# Designing an antibody Fv against a PilZ domain-containing protein

The target is a PilZ domain-containing protein from Alphaproteobacteria: MTRLTIRRGGTKRVRATFFADQGAGIARDLSGLALMVIDQSPNIAPPALVILPPATGGQIEVLWTDEQTAPLKGGAGRVWLTLGFENDSGEREVLPTLTFDVE

The starting Fv, with VH and VL each numbered sequentially: VH: EVQLVQSGAEVKKPGSSVKVSCKASGGTLLNDAVSWVRQAPGQGLEWMGGILPMIDYTNYAQKFQGRVTITADESTSTAYMELSSLRSEDTAVYYCARKSLQFYGSSTSWGQGTLVTVSS VL: NFMLTQPHSVSESPGKTVTISCTRSSGSIGKYSVYWYQQRPGSAPTTVIYRNRRRPSGVPDRFSGSIDSSSNSASLTISGLKTEDEADYYCQSSDGDDYYAVFGGGTKLTVL

Here is the predicted structure of the unmutated complex.
């Protein structure tokens, strides 16, 4: 798994693509899903989240601003984020937790 | 909890432009999808366009393409809608509306509306 | 692009149930979120249903939303009608994303 980092005082954007069939390159259709923070480390405010238009492209973006990252403590600090999708029936899909080393 | 406060009513002449502001108080627009919606007297709601400030993405209804510009200023938490080449049929109440990105698919919050009157 | 068609008006007596339809002209109604708004005269709209069937805090459970794929329509159902429910009601849905949306023509609900 690729190591993720977040710099104090820097803007952090993370873009992820979800696939219905990764081998065939078929993007997952995210239409009608709610995207939310399920849980996160308490050392940072919640990020902004978006399902990138068009939702059929399977892409999301997460953003922490420079103001949000500025108070992070370097060296020993970690940021972690667990996102989820919820359908209109209220069923939740919990995504793998992302962990960021604070630099 | 975020309130949307719009600029005051305006009276405009045909052929001019109007720029309506929509300020978020108690929060930021970075976390929002912002739409502009108008309502002519006695008529229904008409979506004009919107912006996702997080990714600087705009989308305009085809009817208004070329006449409307929607922008956002994140430092002041204010969205703007400018409509050019005004005609009498542009007389309407103009609303801004938001949906939270942190709770994607959440309910919509509305500004109080701005009456724009276009008269000769 | 697409249109959302609503009946122009509906009426019903207090205590009864009314259903307001919202029919999508192209593309699947079930693919994109449907919102319902209530607007009283002189006021901004307020949300009564979001994401097809969900109610914001403070909206009574006698308001409900549903999707019917066979007729390609959404419905707002108001049971136990009260005189304060008299208002205009709009549906909203989108194409390509759930952020930007077309409105239905609106339905005037009269409570007799």
């Amino acid at each position: 798994m690729t190591r993720l980092t977040i710099r104090r005082g820097g803007t952090k954007r993370v873009r992820a693509t979800f696939f219905a069939d990764q081998g065939a390159g078929i993007a997952r259709d995210l239409s009608g899903l709610a995207l939310m923070v399920i849980d996160q480390s308490p050392n940072i405010a919640p990020p902004a989240l978006v399902i990138l238009p068009p939702a059929t492209g399977g892409q999301i973006e997460v953003l922490w601003t420079d103001e949000q990252t500025a108070p992070l403590k370097g060296g020993a600090g970690r940021v972690w984020l667990t996102l989820g999708f919820e359908n209109d029936s209220g069923e939740r899909e919990v995504l793998p937790t992302l962990t960021f080393d604070v630099e | 909890e975020v309130q949307l406060v719009q600029s005051g009513a305006e009276v405009k002449k045909p052929g001019s432009s109007v720029k309506v502001s929509c300020k978020a108080s108690g929060g930021t627009l970075l976390n929002d999808a912002v739409s502009w919606v108008r309502q002519a007297p006695g008529q229904g709601l008409e979506w004009m366009g919107g912006i996702l400030p997080m990714i600087d993405y705009t989308n305009y209804a085809q009817k208004f393409q070329g006449r409307v510009t929607i922008t956002a200023d994140e430092s002041t938490s204010t969205a703007y809608m400018e409509l050019s080449s005004l005609r009498s049929e542009d007389t309407a109440v103009y609303y801004c509306a938001r949906k939270s990105l942190q709770f994607y698919g959440s309910s919509t919050s509305w500004g109080q509306g701005t009456l724009v009157t276009v008269s000769s | 692009n697409f249109m959302l068609t609503q009946p122009h008006s509906v009426s019903e007596s207090p205590g009864k149930t009314v259903t307001i339809s919202c029919t999508r002209s192209s593309g699947s109604i079930g693919k994109y979120s449907v919102y319902w708004y209530q607007q009283r005269p002189g006021s901004a709209p307020t949300t009564v249903i979001y994401r097809n069937r969900r109610r914001p805090s403070g909206v009574p459970d006698r308001f409900s939303g549903s999707i019917d794929s066979s007729s390609n329509s959404a419905s707002l159902t108001i049971s136990g009608l009260k005189t304060e429910d008299e208002a205009d009601y709009y549906c909203q849905s989108s194409d390509g994303d759930d952020y930007y949306a077309v409105f239905g023509g609106g339905t005037k609900l009269t409570v007799l």

All structures and outcomes here come from computational prediction, and none from an experiment.

## The VL loops and the edge of CDR-H3

What happens with the swaps VL Lys31Ser and Asp97Trp, given that Lys31 in CDR-L1 forms a salt bridge with target Asp29 and rests on target Ser31, while Asp97 in CDR-L3 lies against target Pro53?

The pair comes out behind in the prediction, so the starting design remains the baseline. VL Ser31 makes a backbone hydrogen bond with target Gly32, and the tryptophan only grazes target Pro53. Probably neither repays the lost charge pair.

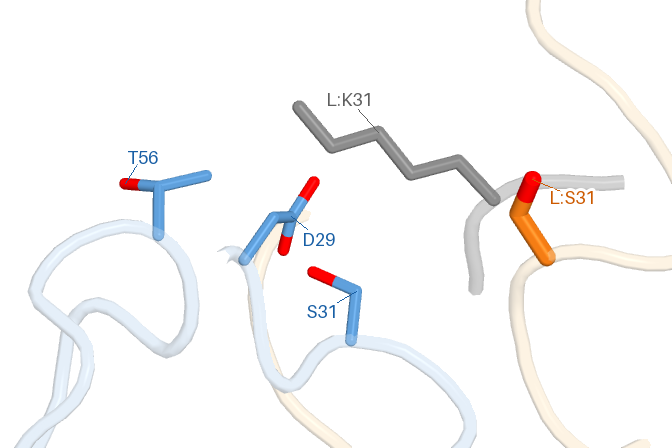
VL Lys31Ser near target Asp29, Ser31 and Thr56, with the old side chain gray, the new one orange and target residues blue. In every panel, a dashed line is a polar contact in that particular model; the text follows the consensus of the predictions, so the two can differ.

How about VH Gly105Arg, at a CDR-H3 position with no stable contact, together with VL Asn52Ser, where the CDR-L2 asparagine hydrogen-bonds to target Asp88?

This is predicted to be advantageous, and both swaps enter the baseline. VL Ser52 keeps the bond to target Asp88, VL Ser33 adds another, and VH Gln102 reaches the backbone of target Pro47, though some packing on target Ser31 and Pro53 goes. The arginine finds no steady partner, so the benefit may lie in how the neighboring residues settle.

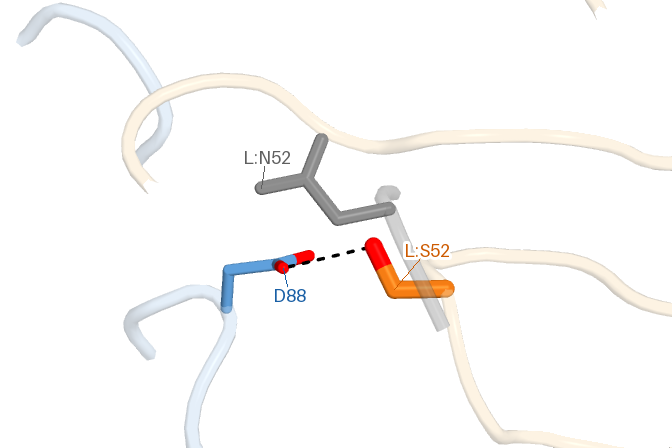
VL Asn52Ser beside target Asp88.

VL Gly96 now only brushes target Ser31, Gly32 and Ala55, and VL Asp97 skims target Pro53 and Ala55. What do Gly96Ser and Asp97Ser do?

They are expected to enhance affinity and are carried forward. VL Ser96 makes a backbone-to-backbone hydrogen bond with target Ala55, while VL Ser97 stays peripheral. VL Lys31 and Tyr32 regain their packing on target Ser31, although CDR-L2 loses some polar contacts. Because the new bond uses the main chain, the serines may help by shaping the loop.

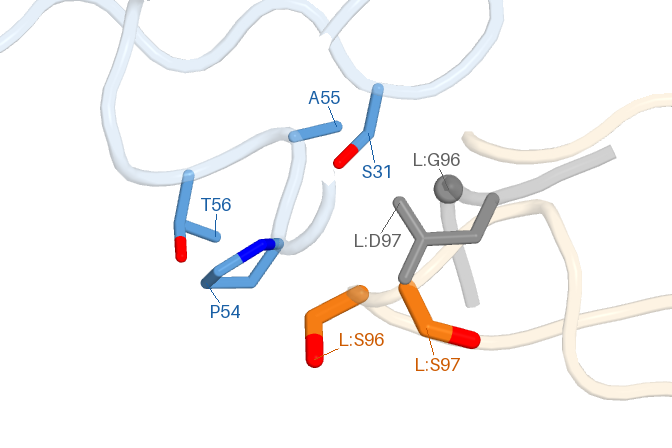
VL Gly96Ser and Asp97Ser near target Ser31, Pro54, Ala55 and Thr56, with the old binder laid onto the new pose.

Suppose we combine VL Tyr32His, Ser52Asn and Ser96Gly. The tyrosine rests on target Ser31, and the serines bond to target Asp88 and Ala55, respectively. Which way does the design move?

It is inferior by the score, and the baseline stands. VL Asn52 still bonds to target Asp88, but VL Ser33 stops doing so. The glycine loses its predecessor's backbone bond, and the histidine hardly reaches target Ser31. Undoing the bonds gained in the previous two rounds is a plausible cause.

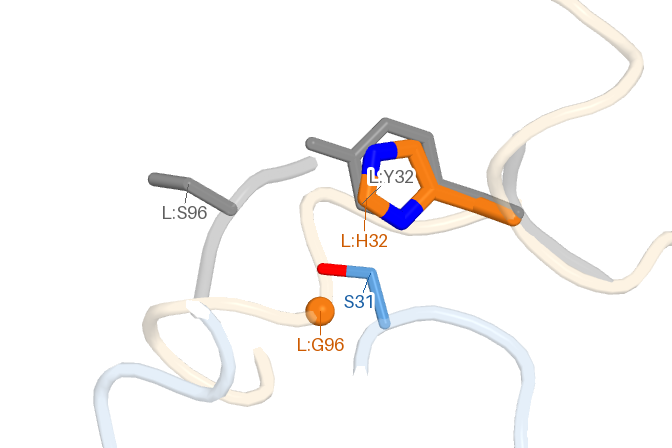
VL Ser96Gly and Tyr32His with target Ser31, the old binder laid onto the new pose.

VL Arg51 forms a salt bridge with target Asp88 and bonds to the backbone of target Gly32. What if Arg51Ser accompanies VL Tyr32Trp, which enlarges the ring lying on target Ser31?

The combination is predicted to be damaging and is dropped. Tryptophan covers target Ser31 and Gly32, but the serine scarcely meets target Asp88. The extra packing likely cannot replace a positive charge beside this acidic loop.

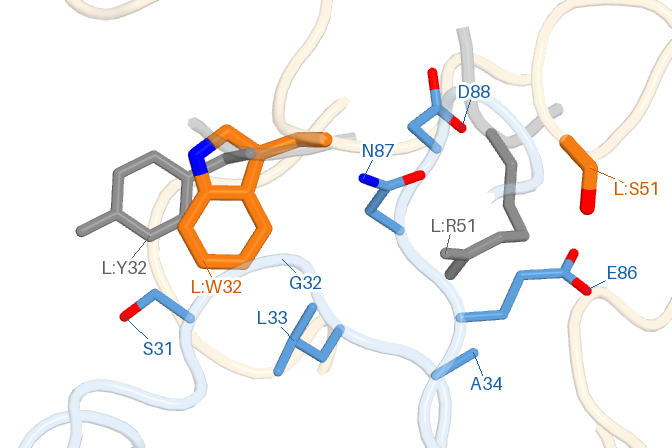
VL Tyr32Trp and Arg51Ser among target Ser31 to Ala34 and Glu86 to Asp88.

How do VL Ser33Thr and Tyr99Phe fare? Ser33 bonds to target Asp88, while Tyr99 in CDR-L3 bonds to the backbone of target Ile51 and leans on target Pro53.

They fall behind the baseline in the prediction. Both hydrogen bonds vanish: threonine only grazes target Gly32, and phenylalanine, lacking the hydroxyl, holds no steady contact. Threonine's added methyl may turn its own hydroxyl away from the aspartate, though this round cannot separate the two effects.

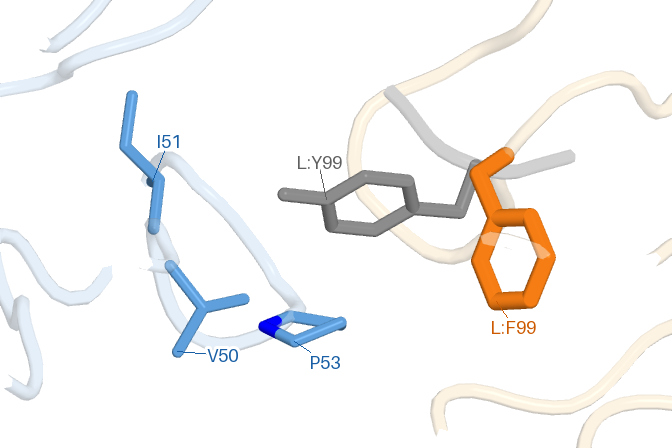
VL Tyr99Phe near target Val50, Ile51 and Pro53.

## Target Pro53 and the VL salt bridges

VH Tyr57 in CDR-H2 sits against target Pro53, and VL Arg54 pairs with target Glu86. What follows from VH Tyr57Leu with VL Arg54Gln?

These swaps are expected to reduce affinity sharply and are discarded. Leucine still meets the proline, but glutamine gives up the salt bridge and merely skims target Asp88. The lost charge may matter, and so may the lost ring, since aromatic faces stack well on proline.

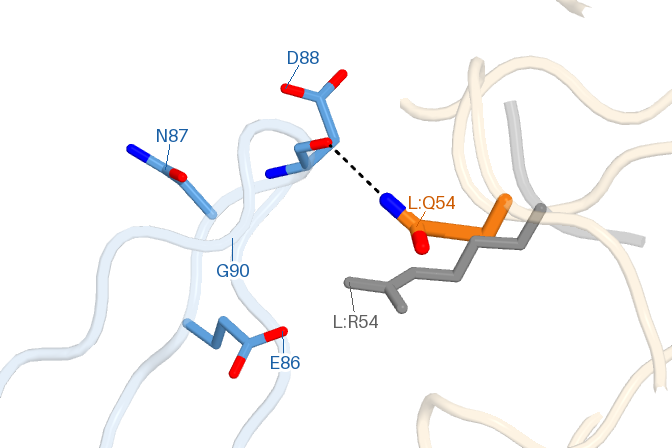
VL Arg54Gln near target Glu86, Asn87, Asp88 and Gly90.

And if VH Tyr57Leu, on target Pro53, comes instead with VL Lys31Arg and Tyr99Gly? The lysine holds target Asp29 and Ser31, and VL Tyr99 engages target Ile51 and Pro53.

This design lands far behind in the prediction, leaving the baseline unchanged. Arginine preserves the lysine's contacts and adds a backbone bond to target Gly32, leucine stays on the proline, and glycine makes no lasting contact. Removing both tyrosines from around target Pro53 is the likelier cost.

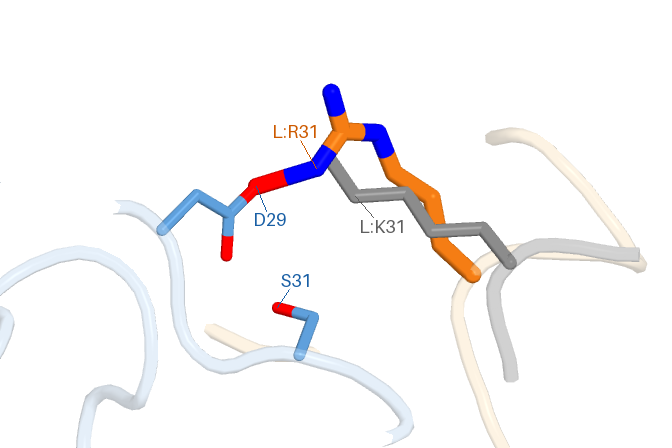
VL Lys31Arg beside target Asp29 and Ser31.

## The target's hydrophobic strands and acidic loop

VH Met54 in CDR-H2 spreads over target Ala48 to Val50 and Glu61 to Leu63, and its backbone bonds to target Arg13. What results from Met54Gln plus VL Ser33Lys and Arg51Ala, which replace two partners of target Asp88?

The trio is inferior by the score and is set aside. Glutamine keeps part of the packing and bonds to target Glu61, but neither new VL residue does more than brush target Asp88. Lysine at VL 33 apparently cannot stand in for the arginine, and a polar amide may suit the strands less well.

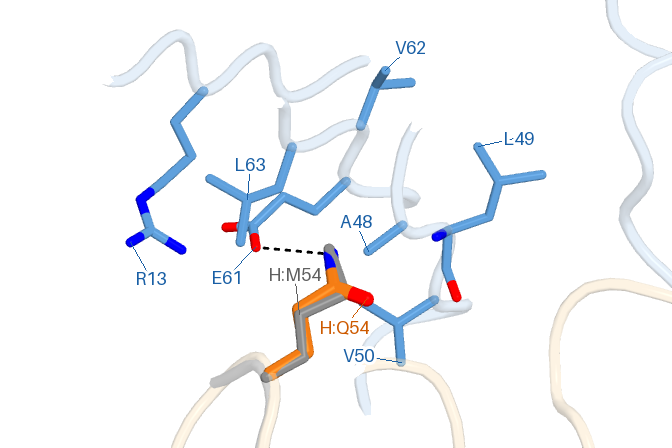
VH Met54Gln with target Arg13, Ala48 to Val50 and Glu61 to Leu63.

What about VH Gln102Ile with VL Arg53Ser? The glutamine bonds to the backbone of target Pro47, and the arginine to target Ser89 and the backbone of target Asp88.

The prediction calls this damaging, so neither swap is kept. Both replacements make only glancing contact, and VH Asn31 loses its bond to the backbone of target Leu49. Isoleucine's side chain cannot hydrogen-bond, and serine is probably too short to reach.

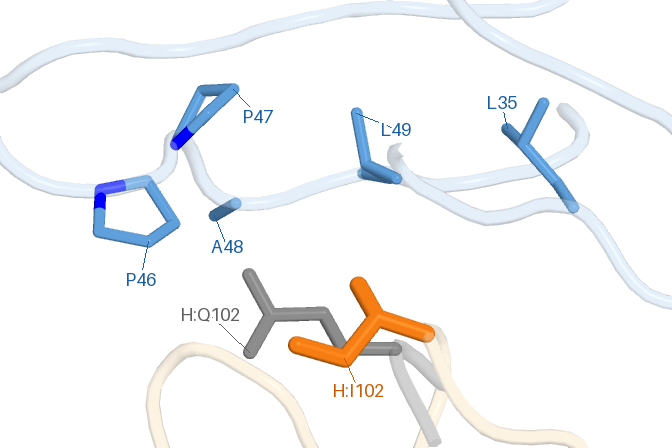
VH Gln102Ile near target Leu35 and Pro46 to Leu49.

VH Tyr104 in CDR-H3 lies on target Ala34, Met36 and Glu86. Where does Tyr104Gly lead when joined by VH Met54Ile, on the strands around target Val50 and Leu63?

The pair is predicted to be tolerated, about level with the baseline, which stays. Isoleucine retains the bond to target Arg13 and the packing on target Ala48 to Val50 and Leu63. Glycine makes a backbone bond with target Leu35, and nearby CDR-H3 residues pick up target Val37 and Pro46. These gains may offset the missing ring.

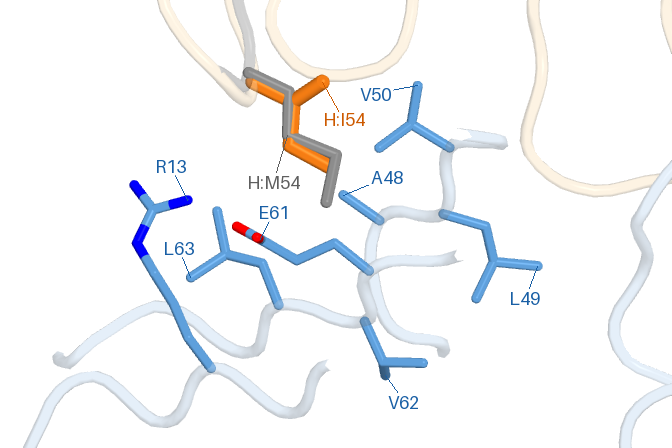
VH Met54Ile with target Arg13, Ala48 to Val50 and Glu61 to Leu63.

On those same strands, what does VH Met54Thr do alongside VL Ser96Tyr, which replaces the serine whose backbone bonds to target Ala55?

The result is far inferior by the score and is not retained. Threonine keeps the bond to target Arg13 but packs only against target Val50, and the tyrosine finds no stable contact. The design probably suffers from loosening two separate parts of the interface at once.

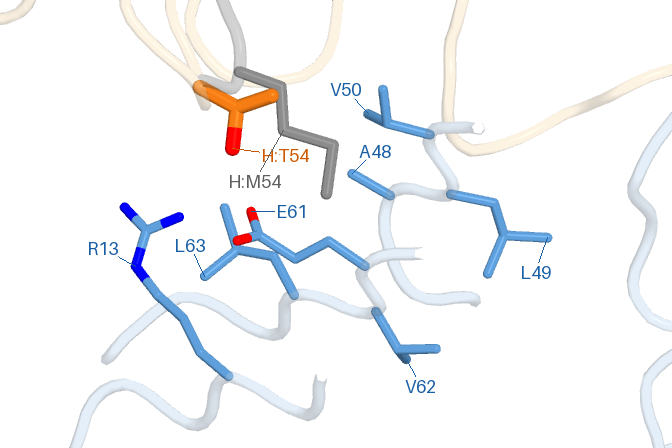
VH Met54Thr facing target Arg13, Val50, Leu63 and their neighbors.

VH Met54 shares target Val50 with VH Leu101 of CDR-H3. What happens when both become aromatic, through Met54Tyr and Leu101Trp?

Affinity is expected to drop greatly, and the baseline holds. Tyrosine contacts target Val50, Glu61 and Leu63 but loses target Ala48, Leu49 and the Arg13 bond. Tryptophan leaves target Val50 and just grazes target Leu35. Large, rigid rings seem to fit this surface less well than aliphatic chains.

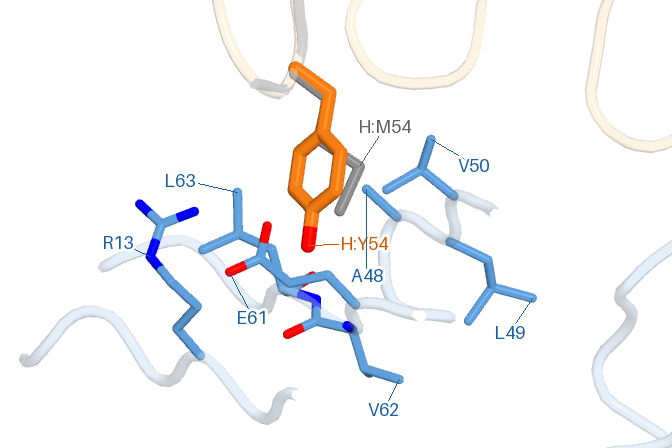
VH Met54Tyr facing target Arg13, Ala48 to Val50 and Glu61 to Leu63.

How does the design respond to VH Met54Val, again on the strands, with VL Ser33Gln at the serine bonded to target Asp88?

It comes out behind in the prediction and is left aside. Valine keeps the bond to target Arg13 but packs only against target Leu63, while glutamine bonds to the backbone of target Gly32 instead of the aspartate. New backbone bonds appear elsewhere, yet they seem not to repay the thinner packing and the lost serine bond.

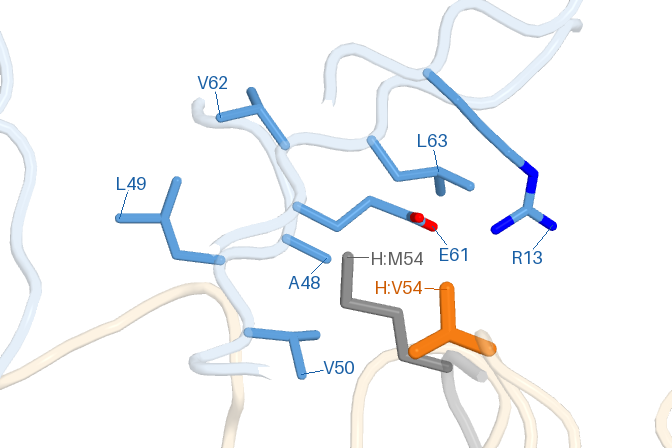
VH Met54Val beside target Arg13, Val50, Leu63 and their neighbors.

## CDR-H3 and the region around target Glu86

What do VH Tyr104Pro, Ser106Glu and Thr108Asn bring? The tyrosine covers target Ala34, Met36 and Glu86, whereas the other two have no steady contact.

Together they are predicted to be advantageous, and they become the baseline. Proline keeps the packing on target Ala34 and Met36. Target Glu86 now forms salt bridges with VL Arg51 and VH Arg105, and VH Gln102 adds a bond to the backbone of target Pro46. Proline may stiffen the loop and make room for the arginines. The new glutamate and asparagine hold nothing on the target, so contacts cannot explain any share they have.

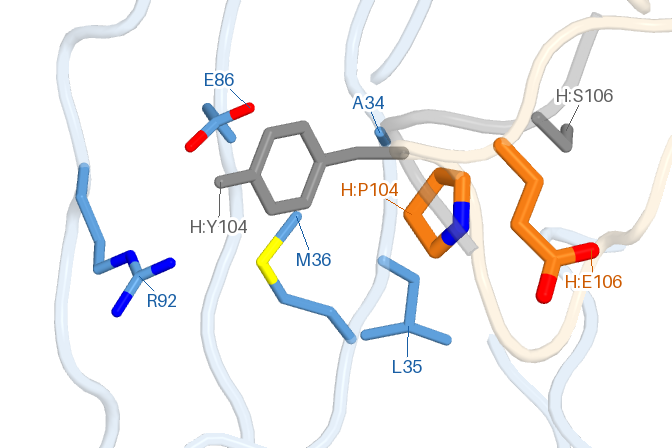
VH Tyr104Pro and Ser106Glu near target Ala34, Leu35, Met36, Glu86 and Arg92.

VH Arg105 pairs with target Glu86 but also lies near positive target Arg92. VL Arg53 contacts target Asp88 and Ser89, and VL Tyr99 holds target Ile51 and Pro53. What comes of VH Arg105Asn with VL Arg53Gln and Tyr99Val?

The prediction is essentially unchanged, and the baseline stays. Asparagine gives up an attraction and a repulsion, which may cancel, and glutamine bonds to the backbone of target Asp88. Valine has no steady contact, suggesting that the tyrosine is dispensable here or that new packing of VL Ser96 on target Pro54 compensates.

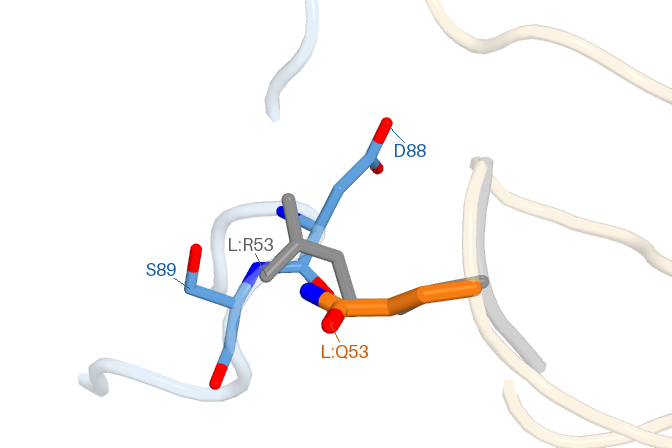
VL Arg53Gln beside target Asp88 and Ser89.

## The whole interface

The best design comes from the fifteenth round and is far ahead of the start in the prediction. It carries VH Tyr104Pro, Gly105Arg, Ser106Glu and Thr108Asn, with VL Asn52Ser, Gly96Ser and Asp97Ser.

Its sequence: VH: EVQLVQSGAEVKKPGSSVKVSCKASGGTLLNDAVSWVRQAPGQGLEWMGGILPMIDYTNYAQKFQGRVTITADESTSTAYMELSSLRSEDTAVYYCARKSLQFPRESNSWGQGTLVTVSS VL: NFMLTQPHSVSESPGKTVTISCTRSSGSIGKYSVYWYQQRPGSAPTTVIYRSRRRPSGVPDRFSGSIDSSSNSASLTISGLKTEDEADYYCQSSDSSDYYAVFGGGTKLTVL

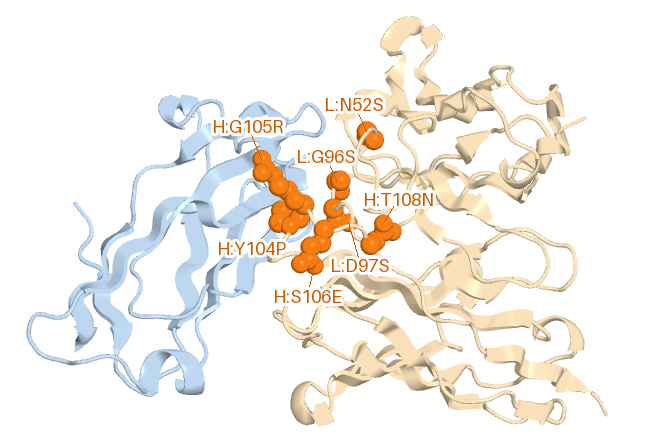
The final complex, with the target pale blue, the binder pale orange and side chains that differ from the start as orange spheres.

So what does this target want? Every round combined swaps, so preferences at single positions remain inferences. On the strands around target Val50 and Leu63, the predictions favor aliphatic side chains: methionine or perhaps isoleucine at VH 54, and leucine at VH 101. They also favor tyrosine at VH 57 against target Pro53 and glutamine at VH 102 for bonding to the target's backbone, while compact proline serves at VH 104.

Around target Glu86 and Asp88, they favor arginines at VL 51 and 54 and small serine donors at VL 33 and 52. A positive residue at VL 31 suits target Asp29, and serine at VL 96 supports the backbone bond to target Ala55. VH 105, VL 53 and VL 99 appear to allow some variation.

The predictions argue against small, polar or aromatic residues at VH 54, larger side chains at VL 33, leucine at VH 57, and removing the charge at VL 51 or 54.